The binder covers a largely hydrophobic patch on a putative pre-16S rRNA nuclease from a Xanthomonadales bacterium: the exposed edge of a β-sheet and the helices on either side of it.

Target: MLNLTFIGIDFGLANTGVAVGQTITSTASALKTIHNQGKFNWEELDKIIQQWQPNAIVIGNPLTESGEEQETTRQVANFAKKVTSRYQLPVHLVDERFSSMLAQKEFAEARKSGNAKRKHAENLDSHAAKIILQRWLDSL

Starting minibinder, 77 residues: QISKLEVAIVAVEFRKLVAEKRPEGVELLSMIAYERPFSLDVTVRVGGEERTLTLNLGRGDAKSAEELREKLRELIQ

Predicted structure:
Amino acid sequence: MLNLTFIGIDFGLANTGVAVGQTITSTASALKTIHNQGKFNWEELDKIIQQWQPNAIVIGNPLTESGEEQETTRQVANFAKKVTSRYQLPVHLVDERFSSMLAQKEFAEARKSGNAKRKHAENLDSHAAKIILQRWLDSL
Amino acid sequence: QISKLEVAIVAVEFRKLVAEKRPEGVELLSMIAYERPFSLDVTVRVGGEERTLTLNLGRGDAKSAEELREKLRELIQ
């Protein structure tokens, strides 16, 4: 109970970023980006859930500053229901209004070290998932 | 007030409780916690009947982890 493992998700119809984190380390790490082809690639998420055996899923909720629902917010809510049913895991929807901007900033800073080149286009979504999960862990 | 961490812990406990009661016809259909408003929305199936519990935690619909546990246990009775 004191050590909870979470999978963080930045849901997108074309690409979905995934991260993992634990309460004991208070740290999230980017895992991968799931590339969807016409519909969500559940086989890829299944593998991640099997490997990490998380206690719950954290999903970014793209609300506007005023909290207005948008089409993407509806898509995320529908995805969250499917996640609960498929894995029998609780879902936490967390505010992520600025996660993509922060992920791009982190990539820009990391470019000087050379590591960001390998990750820039392919890993931006997984870094956004990391930011979402890290903020949620910090709020506990 | 109940905290985000307390909700996360109780949610994990509840999912395990539902899993244990699966032979009794209990299924977890949806369990979603929101940050705004701070709330929890749970849907289960018990013996073929769907039941939904919606709690506004920011308004005190459950003020402690134990109160939340009690409400969730009642949902699957």

The binder's first strand runs along the target's edge strand, around V91 to L93, while its first helix lies against the target's N55, P90 and L140. Every structure and binding effect here is computed, not measured. Each variant is compared with the reference, the best design up to that point. Substitutions always refer to the binder.

## Alanine 33

A33 sits in the binder's first strand, making backbone hydrogen bonds with the target's V91 and L93 and resting against H92. Does A33→M increase predicted binding, decrease it or leave it unchanged?

It increases it, and this variant becomes the reference. M33 keeps those contacts and also reaches the target's P90, while the binder's R15 settles against Q88. The longer, flexible side chain probably covers nonpolar surface that alanine cannot reach.

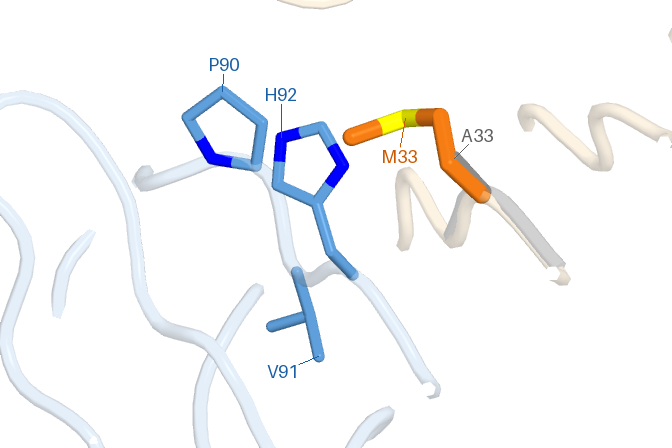
A33→M beside the target's P90, V91 and H92, with the old side chain gray, the new one orange and target residues blue. Each close-up shows one of several predicted models, with close polar atoms joined by dashes; the text counts only contacts that most of the models share.

## Positions 4, 9 and 28

In the binder's helix, K4 lies against the target's W136 and I9 against L2. In its strand, L28 contacts T84 and Q88, with a backbone hydrogen bond to the latter. Does K4→L + I9→R + L28→Y disrupt the modelled association?

Yes, severely. No reliable binding arrangement emerges, so there are no new contacts to read, and the blame cannot be assigned to one substitution.

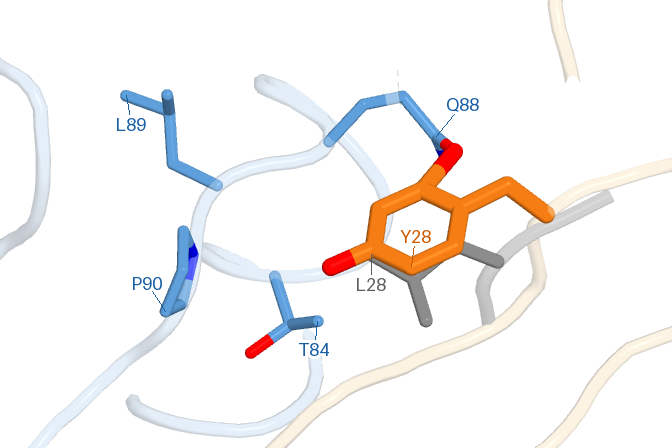
L28→Y with the target's T84, Q88, L89 and P90.

## Positions 22, 29 and 36

The binder's loop residue R22 grazes the target's Q88, and strand residue L29 brushes K81, T84 and S85. R36, in the loop after the strand, forms a salt bridge with D95 but sits near the like-charged R97. How would predicted affinity compare with R22→Y + L29→I + R36→H?

It is far lower than the reference's, and again the binder cannot be placed with confidence. Losing the salt bridge may contribute, but this variant does not isolate it.

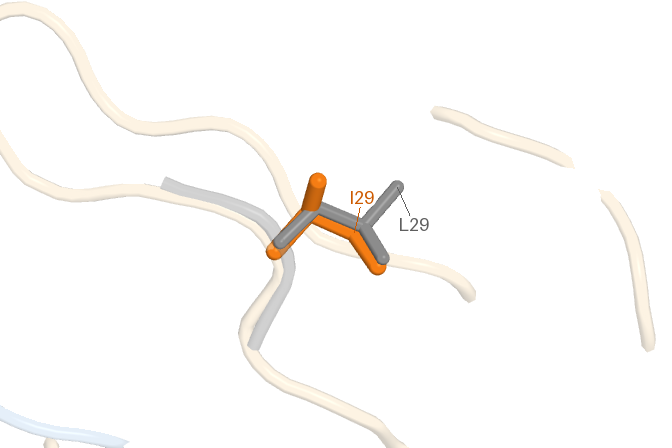
L29→I, with the variant laid onto the reference and no target residue near enough to draw.

## Positions 22, 35 and 36

Alongside R22 and R36, consider the binder's E35. It pairs its backbone with the target's L93, touches V94, hydrogen-bonds to the backbone of D95 and forms a salt bridge with R135. Would you expect R22→E + E35→K + R36→A to destabilise the complex?

Yes, the predicted loss is large. The binder docks differently, and none of the new residues holds a lasting contact. Removing the charge partners of both R135 and D95 is a plausible cause, though R22 changes too.

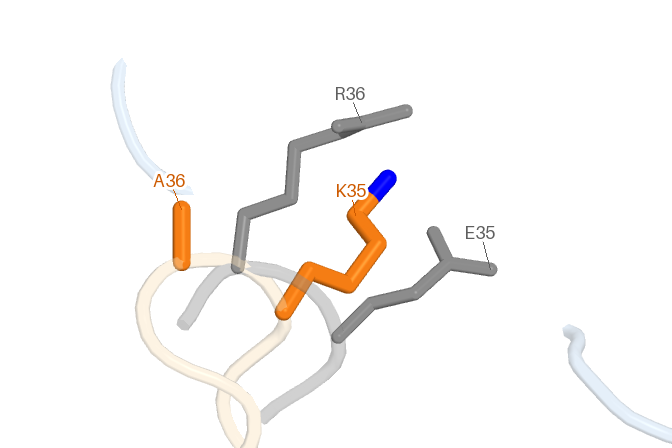
E35→K and R36→A, with the reference superimposed and no target residue near enough to draw.

## Leucine 5 to alanine

L5, in the binder's helix, rests against the target's last residue, L140. How does L5→A change predicted affinity?

It lowers it. A5 makes no consistent contact, and the binder takes a different position. Alanine is probably too short to maintain the hydrophobic contact between the leucines.

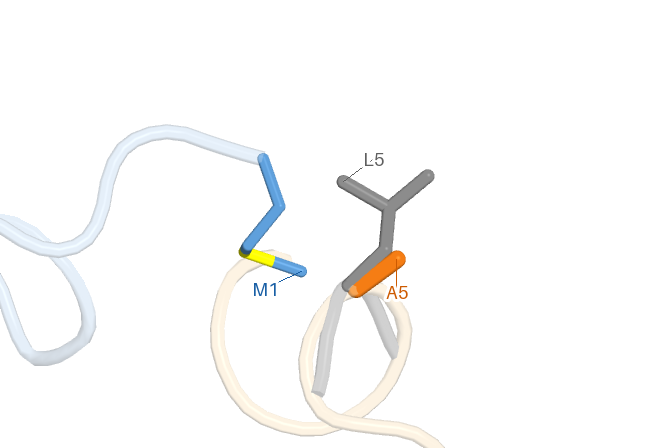
L5→A and the target's M1, with the reference superimposed.

## Leucine 5 to tyrosine

Can I order L5→Y, at that same contact with the target's L140, without worrying about losing binding?

No, binding is predicted to drop sharply. The binder docks elsewhere, with Y5 only grazing the target's L2. Extra bulk does not stand in for leucine, perhaps because a rigid ring fits this spot poorly.

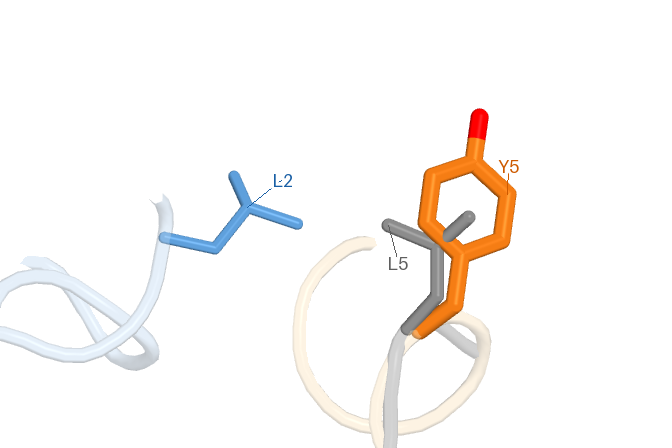
L5→Y and the target's L2, with the reference superimposed.

## Isoleucine 9

One helical turn along, the binder's I9 leans on the target's L2. Is predicted binding increased, decreased or unchanged by I9→Q?

It is decreased. Q9 finds no stable partner and the binding arrangement changes. A polar amide is likely a poor replacement for isoleucine against a leucine.

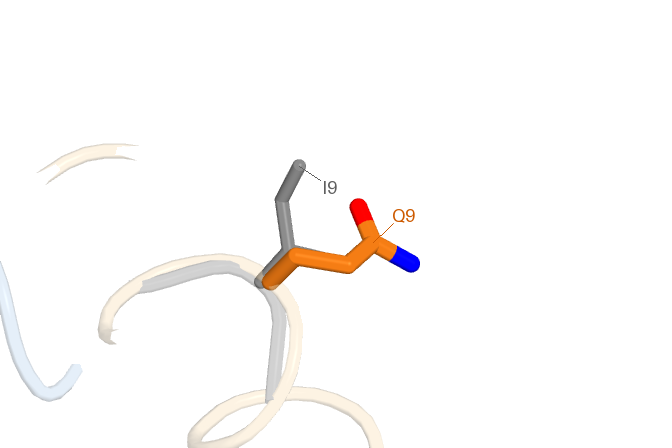
I9→Q, with the reference superimposed and no target residue near enough to draw.

## Asparagine 56

N56 lies in the binder's third strand and has no persistent contact with the target. Does N56→D disrupt the association?

No, association is predicted to improve, and the substitution is carried forward. D56 stays clear of the target too, so the contacts do not explain the gain.

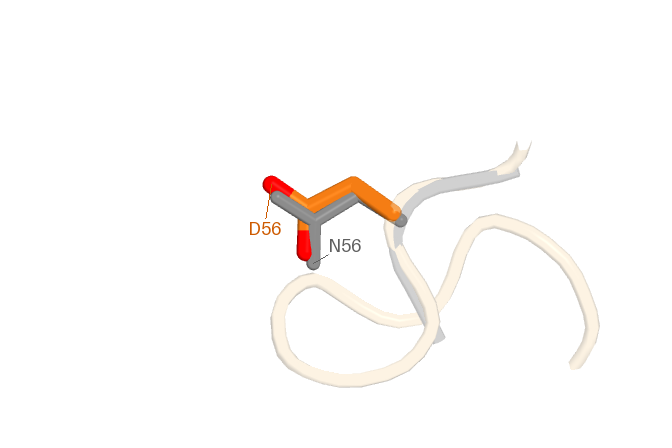
N56→D, with no target residue near enough to draw.

## Lysine 4

The binder's K4 lies against the target's W136. Imagine a version that differs from the reference only by K4→W: how would its predicted affinity compare?

It is much lower. W4 still touches W136, so the contacts offer no clear reason. Tryptophan may simply be too bulky here.

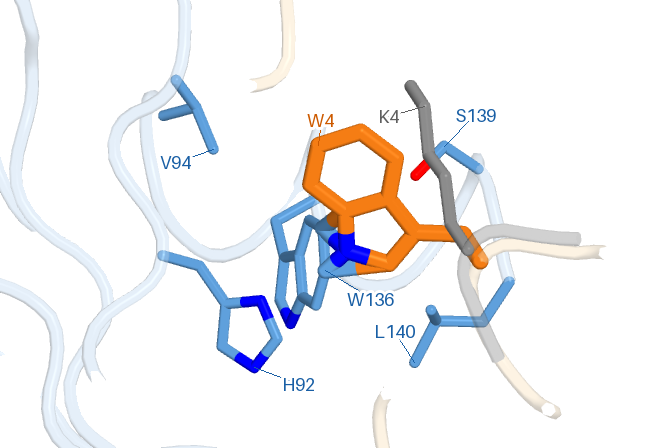
K4→W among the target's H92, V94, W136, S139 and L140.

## Leucine 28 to histidine

The binder's L28 nestles against the target's T84 and Q88. Would you expect L28→H to destabilise the complex?

Yes, the modelled complex is greatly destabilised. The binder relocates, leaving H28 against the target's T27 with a backbone hydrogen bond to K130. A small polar ring may not supply the nonpolar surface that the original site favors.

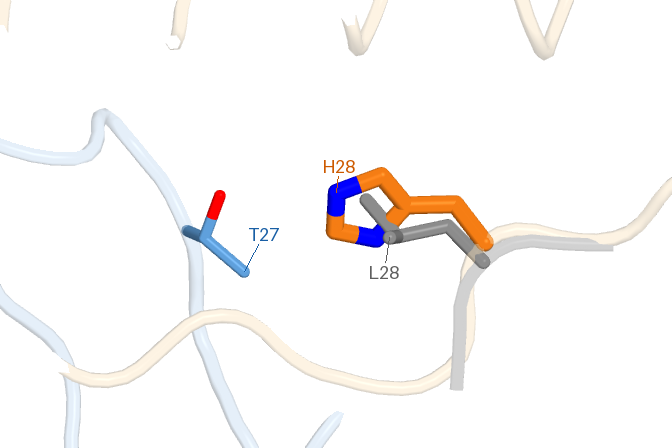
L28→H and the target's T27, with the reference superimposed.

## Leucine 29

The binder's L29 makes only light contact with the target's K81, T84 and S85. How does L29→E change predicted affinity?

It lowers it greatly. The binder shifts, E29 makes a backbone hydrogen bond to the target's K130, and the binder's L5 loses L140. The original light contacts do not account for so large an effect.

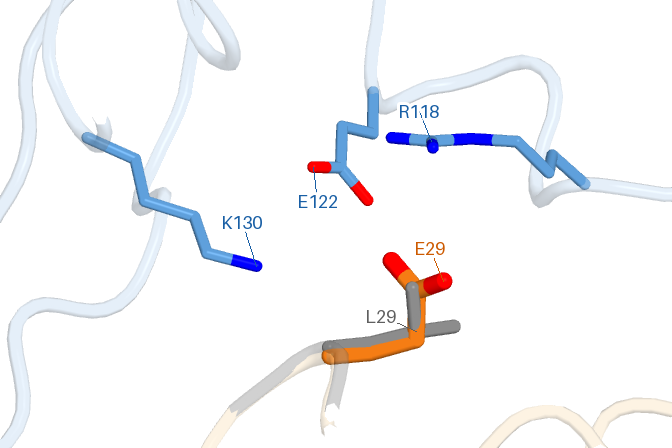
L29→E and the target's R118, E122 and K130, with the reference superimposed.

## Leucine 28 to alanine

Can I order L28→A, trimming the side chain that meets the target's T84 and Q88, and count on keeping binding?

No, the predicted drop is steep. The binder sits differently, with A28 just brushing the target's K130. Alanine could still make leucine's backbone hydrogen bond, which suggests that the side chain itself helps anchor this end of the strand.

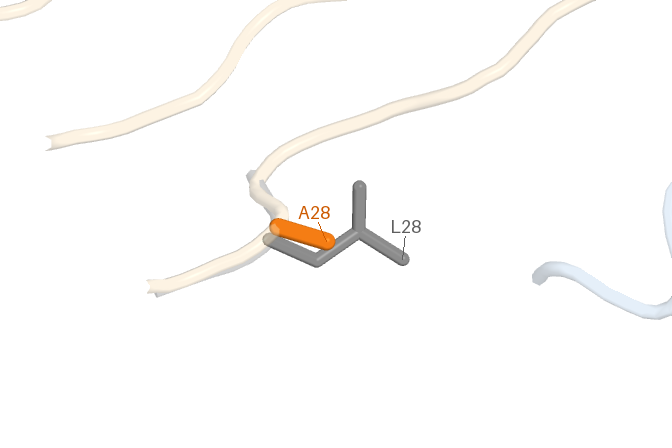
L28→A, with the reference superimposed and no target residue near enough to draw.

## Positions 11, 12 and 15

Along the binder's helix, A11 touches the target's P90 and V12 touches N55. R15 lies against Q88 and P90 and hydrogen-bonds to the Q88 backbone. Does A11→M + V12→S + R15→S increase predicted binding, decrease it or leave it unchanged?

It increases it, and all three substitutions join the reference. M11 reaches both P90 and H92, S12 hydrogen-bonds to N55, and S15 keeps only a glancing contact with Q88 and P90. Wider nonpolar coverage and a polar partner for N55 may outweigh the lost arginine contacts, but the credit cannot be divided.

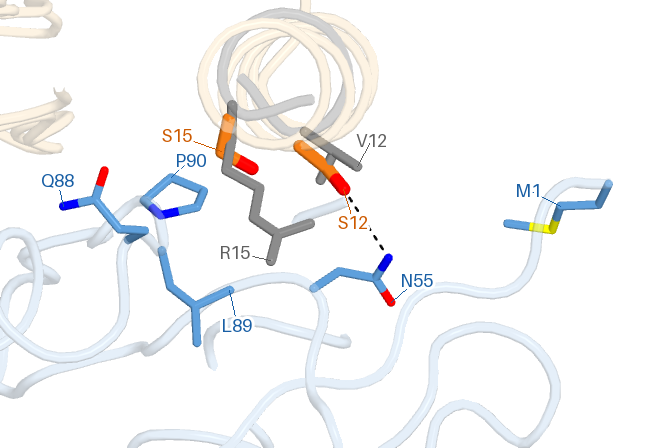
V12→S and R15→S with the target's M1, N55, Q88, L89 and P90.

## Positions 11, 16 and 34

The binder's M11 covers the target's P90 and H92, its helix neighbour K16 grazes N55, and strand residue Y34 rests on L93. Does M11→L + K16→F + Y34→M disrupt the association?

No, predicted association is essentially unaffected, and the reference stays. L11 keeps P90 but loses H92, F16 still only skims N55, and M34 holds L93. The binder's I32 also gains K81. The target's L93 seems to accept either hydrophobic partner.

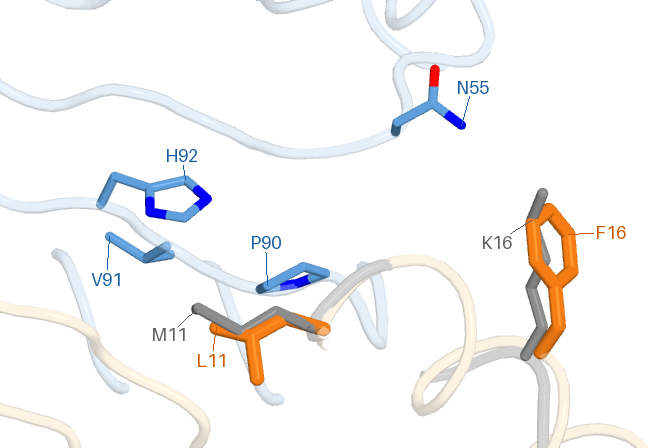
M11→L and K16→F with the target's N55, P90, V91 and H92.

## Positions 4, 22 and 28

The binder's K4 meets the target's W136, R22 skims Q88, and L28 sits against T84 and Q88. With K4→F + R22→K + L28→Y, how would predicted affinity compare?

It is comparable, so the reference is kept. F4 touches W136 and S139, while K22 drifts out of contact. Y28 lies against Q88 and L89 and hydrogen-bonds to T84 and the L89 backbone. The binder's M31 gains a backbone hydrogen bond to T84, and I32 reaches K81 and T84.

These extra contacts bring no net gain. Still, tyrosine can evidently fit at 28 in this setting, despite appearing in an earlier variant that fared badly.

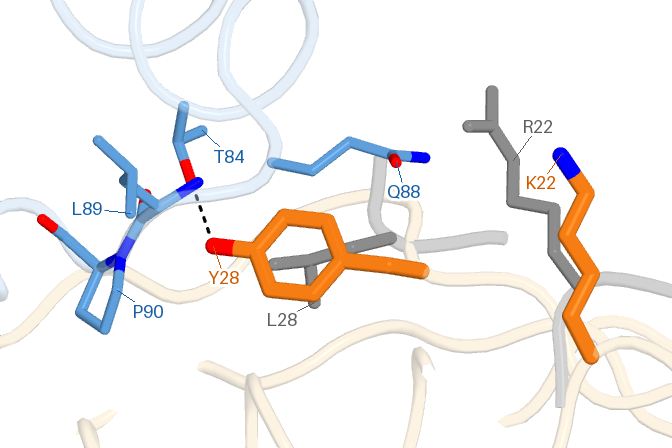
L28→Y and R22→K with the target's T84, Q88, L89 and P90.

## Positions 5, 29 and 33

The binder's L5 rests on the target's L140, and L29 brushes K81, T84 and S85. M33 pairs with the edge strand and now contacts H92 and W136. Would you expect L5→T + L29→E + M33→L to destabilise the complex?

No, predicted stability stays about the same, and the reference is unchanged. T5 only grazes L140, and E29 keeps leucine's light contacts. L33 retains the backbone pairing and H92 but loses W136, while the binder's E35 picks up its salt bridge with R135.

L29→E alone was very costly in an earlier reference. The remodelled helix or the accompanying substitutions may cushion it here.

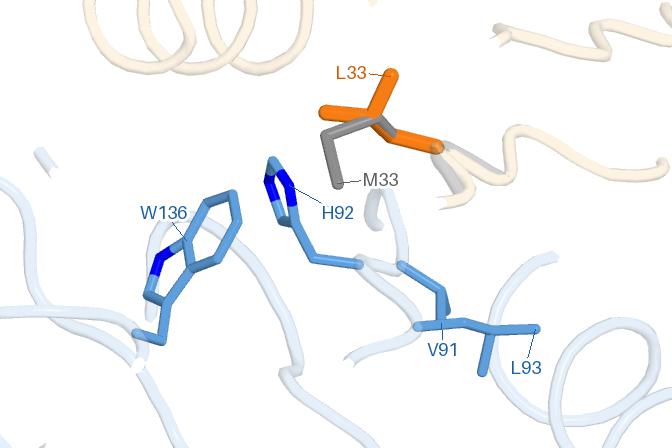
M33→L with the target's V91, H92, L93 and W136.

## Alanine 19

A19, late in the binder's helix, makes no sustained contact with the target. How does A19→K change predicted affinity?

It leaves it roughly unchanged and is not kept. K19 reaches the target's Q88, and the binder's S30 gains K81, but these contacts are probably too peripheral to add much.

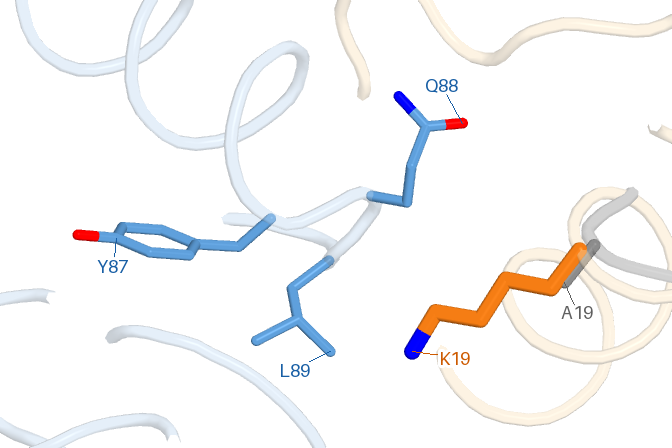
A19→K with the target's Y87, Q88 and L89.

## What this target favors

The best design carries A11→M + V12→S + R15→S + A33→M + N56→D. Its predicted binding is far better than the starting design's, and its interface is modelled with confidence.

Final sequence: QISKLEVAIVMSEFSKLVAEKRPEGVELLSMIMYERPFSLDVTVRVGGEERTLTLDLGRGDAKSAEELREKLRELIQ

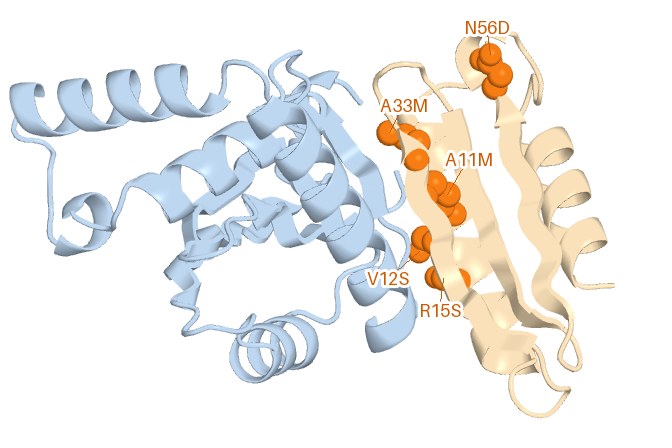
The final complex, with the target pale blue, the binder pale orange and side chains that differ from the start as orange spheres.

The predictions favor a binder strand that extends the target's sheet, with binder positions 31, 33 and 35 pairing through their backbones with V91 and L93. Nonpolar side chains at 31 to 34 cover the target's P90, H92, L93 and A80, and methionine beats alanine at 33. Position 28 needs a substantial, mostly hydrophobic side chain against T84 and Q88: leucine, or possibly tyrosine. The binder's E35 and R36 look worth keeping near the target's R135 and D95, though neither was changed alone.

On the helix, the predictions favor leucine at 5 and isoleucine at 9, facing the target's L140 and L2, and lysine or perhaps phenylalanine at 4, against W136. Methionine at 11 over P90 and H92, serine at 12 beside N55 and serine at 15 help as a set. Aspartate at 56 helps without touching the target.

The substitutions they argue against are tryptophan at 4, alanine or tyrosine at 5, glutamine at 9, and alanine or histidine at 28. Glutamate at 29 is a risk that depends on the rest of the design.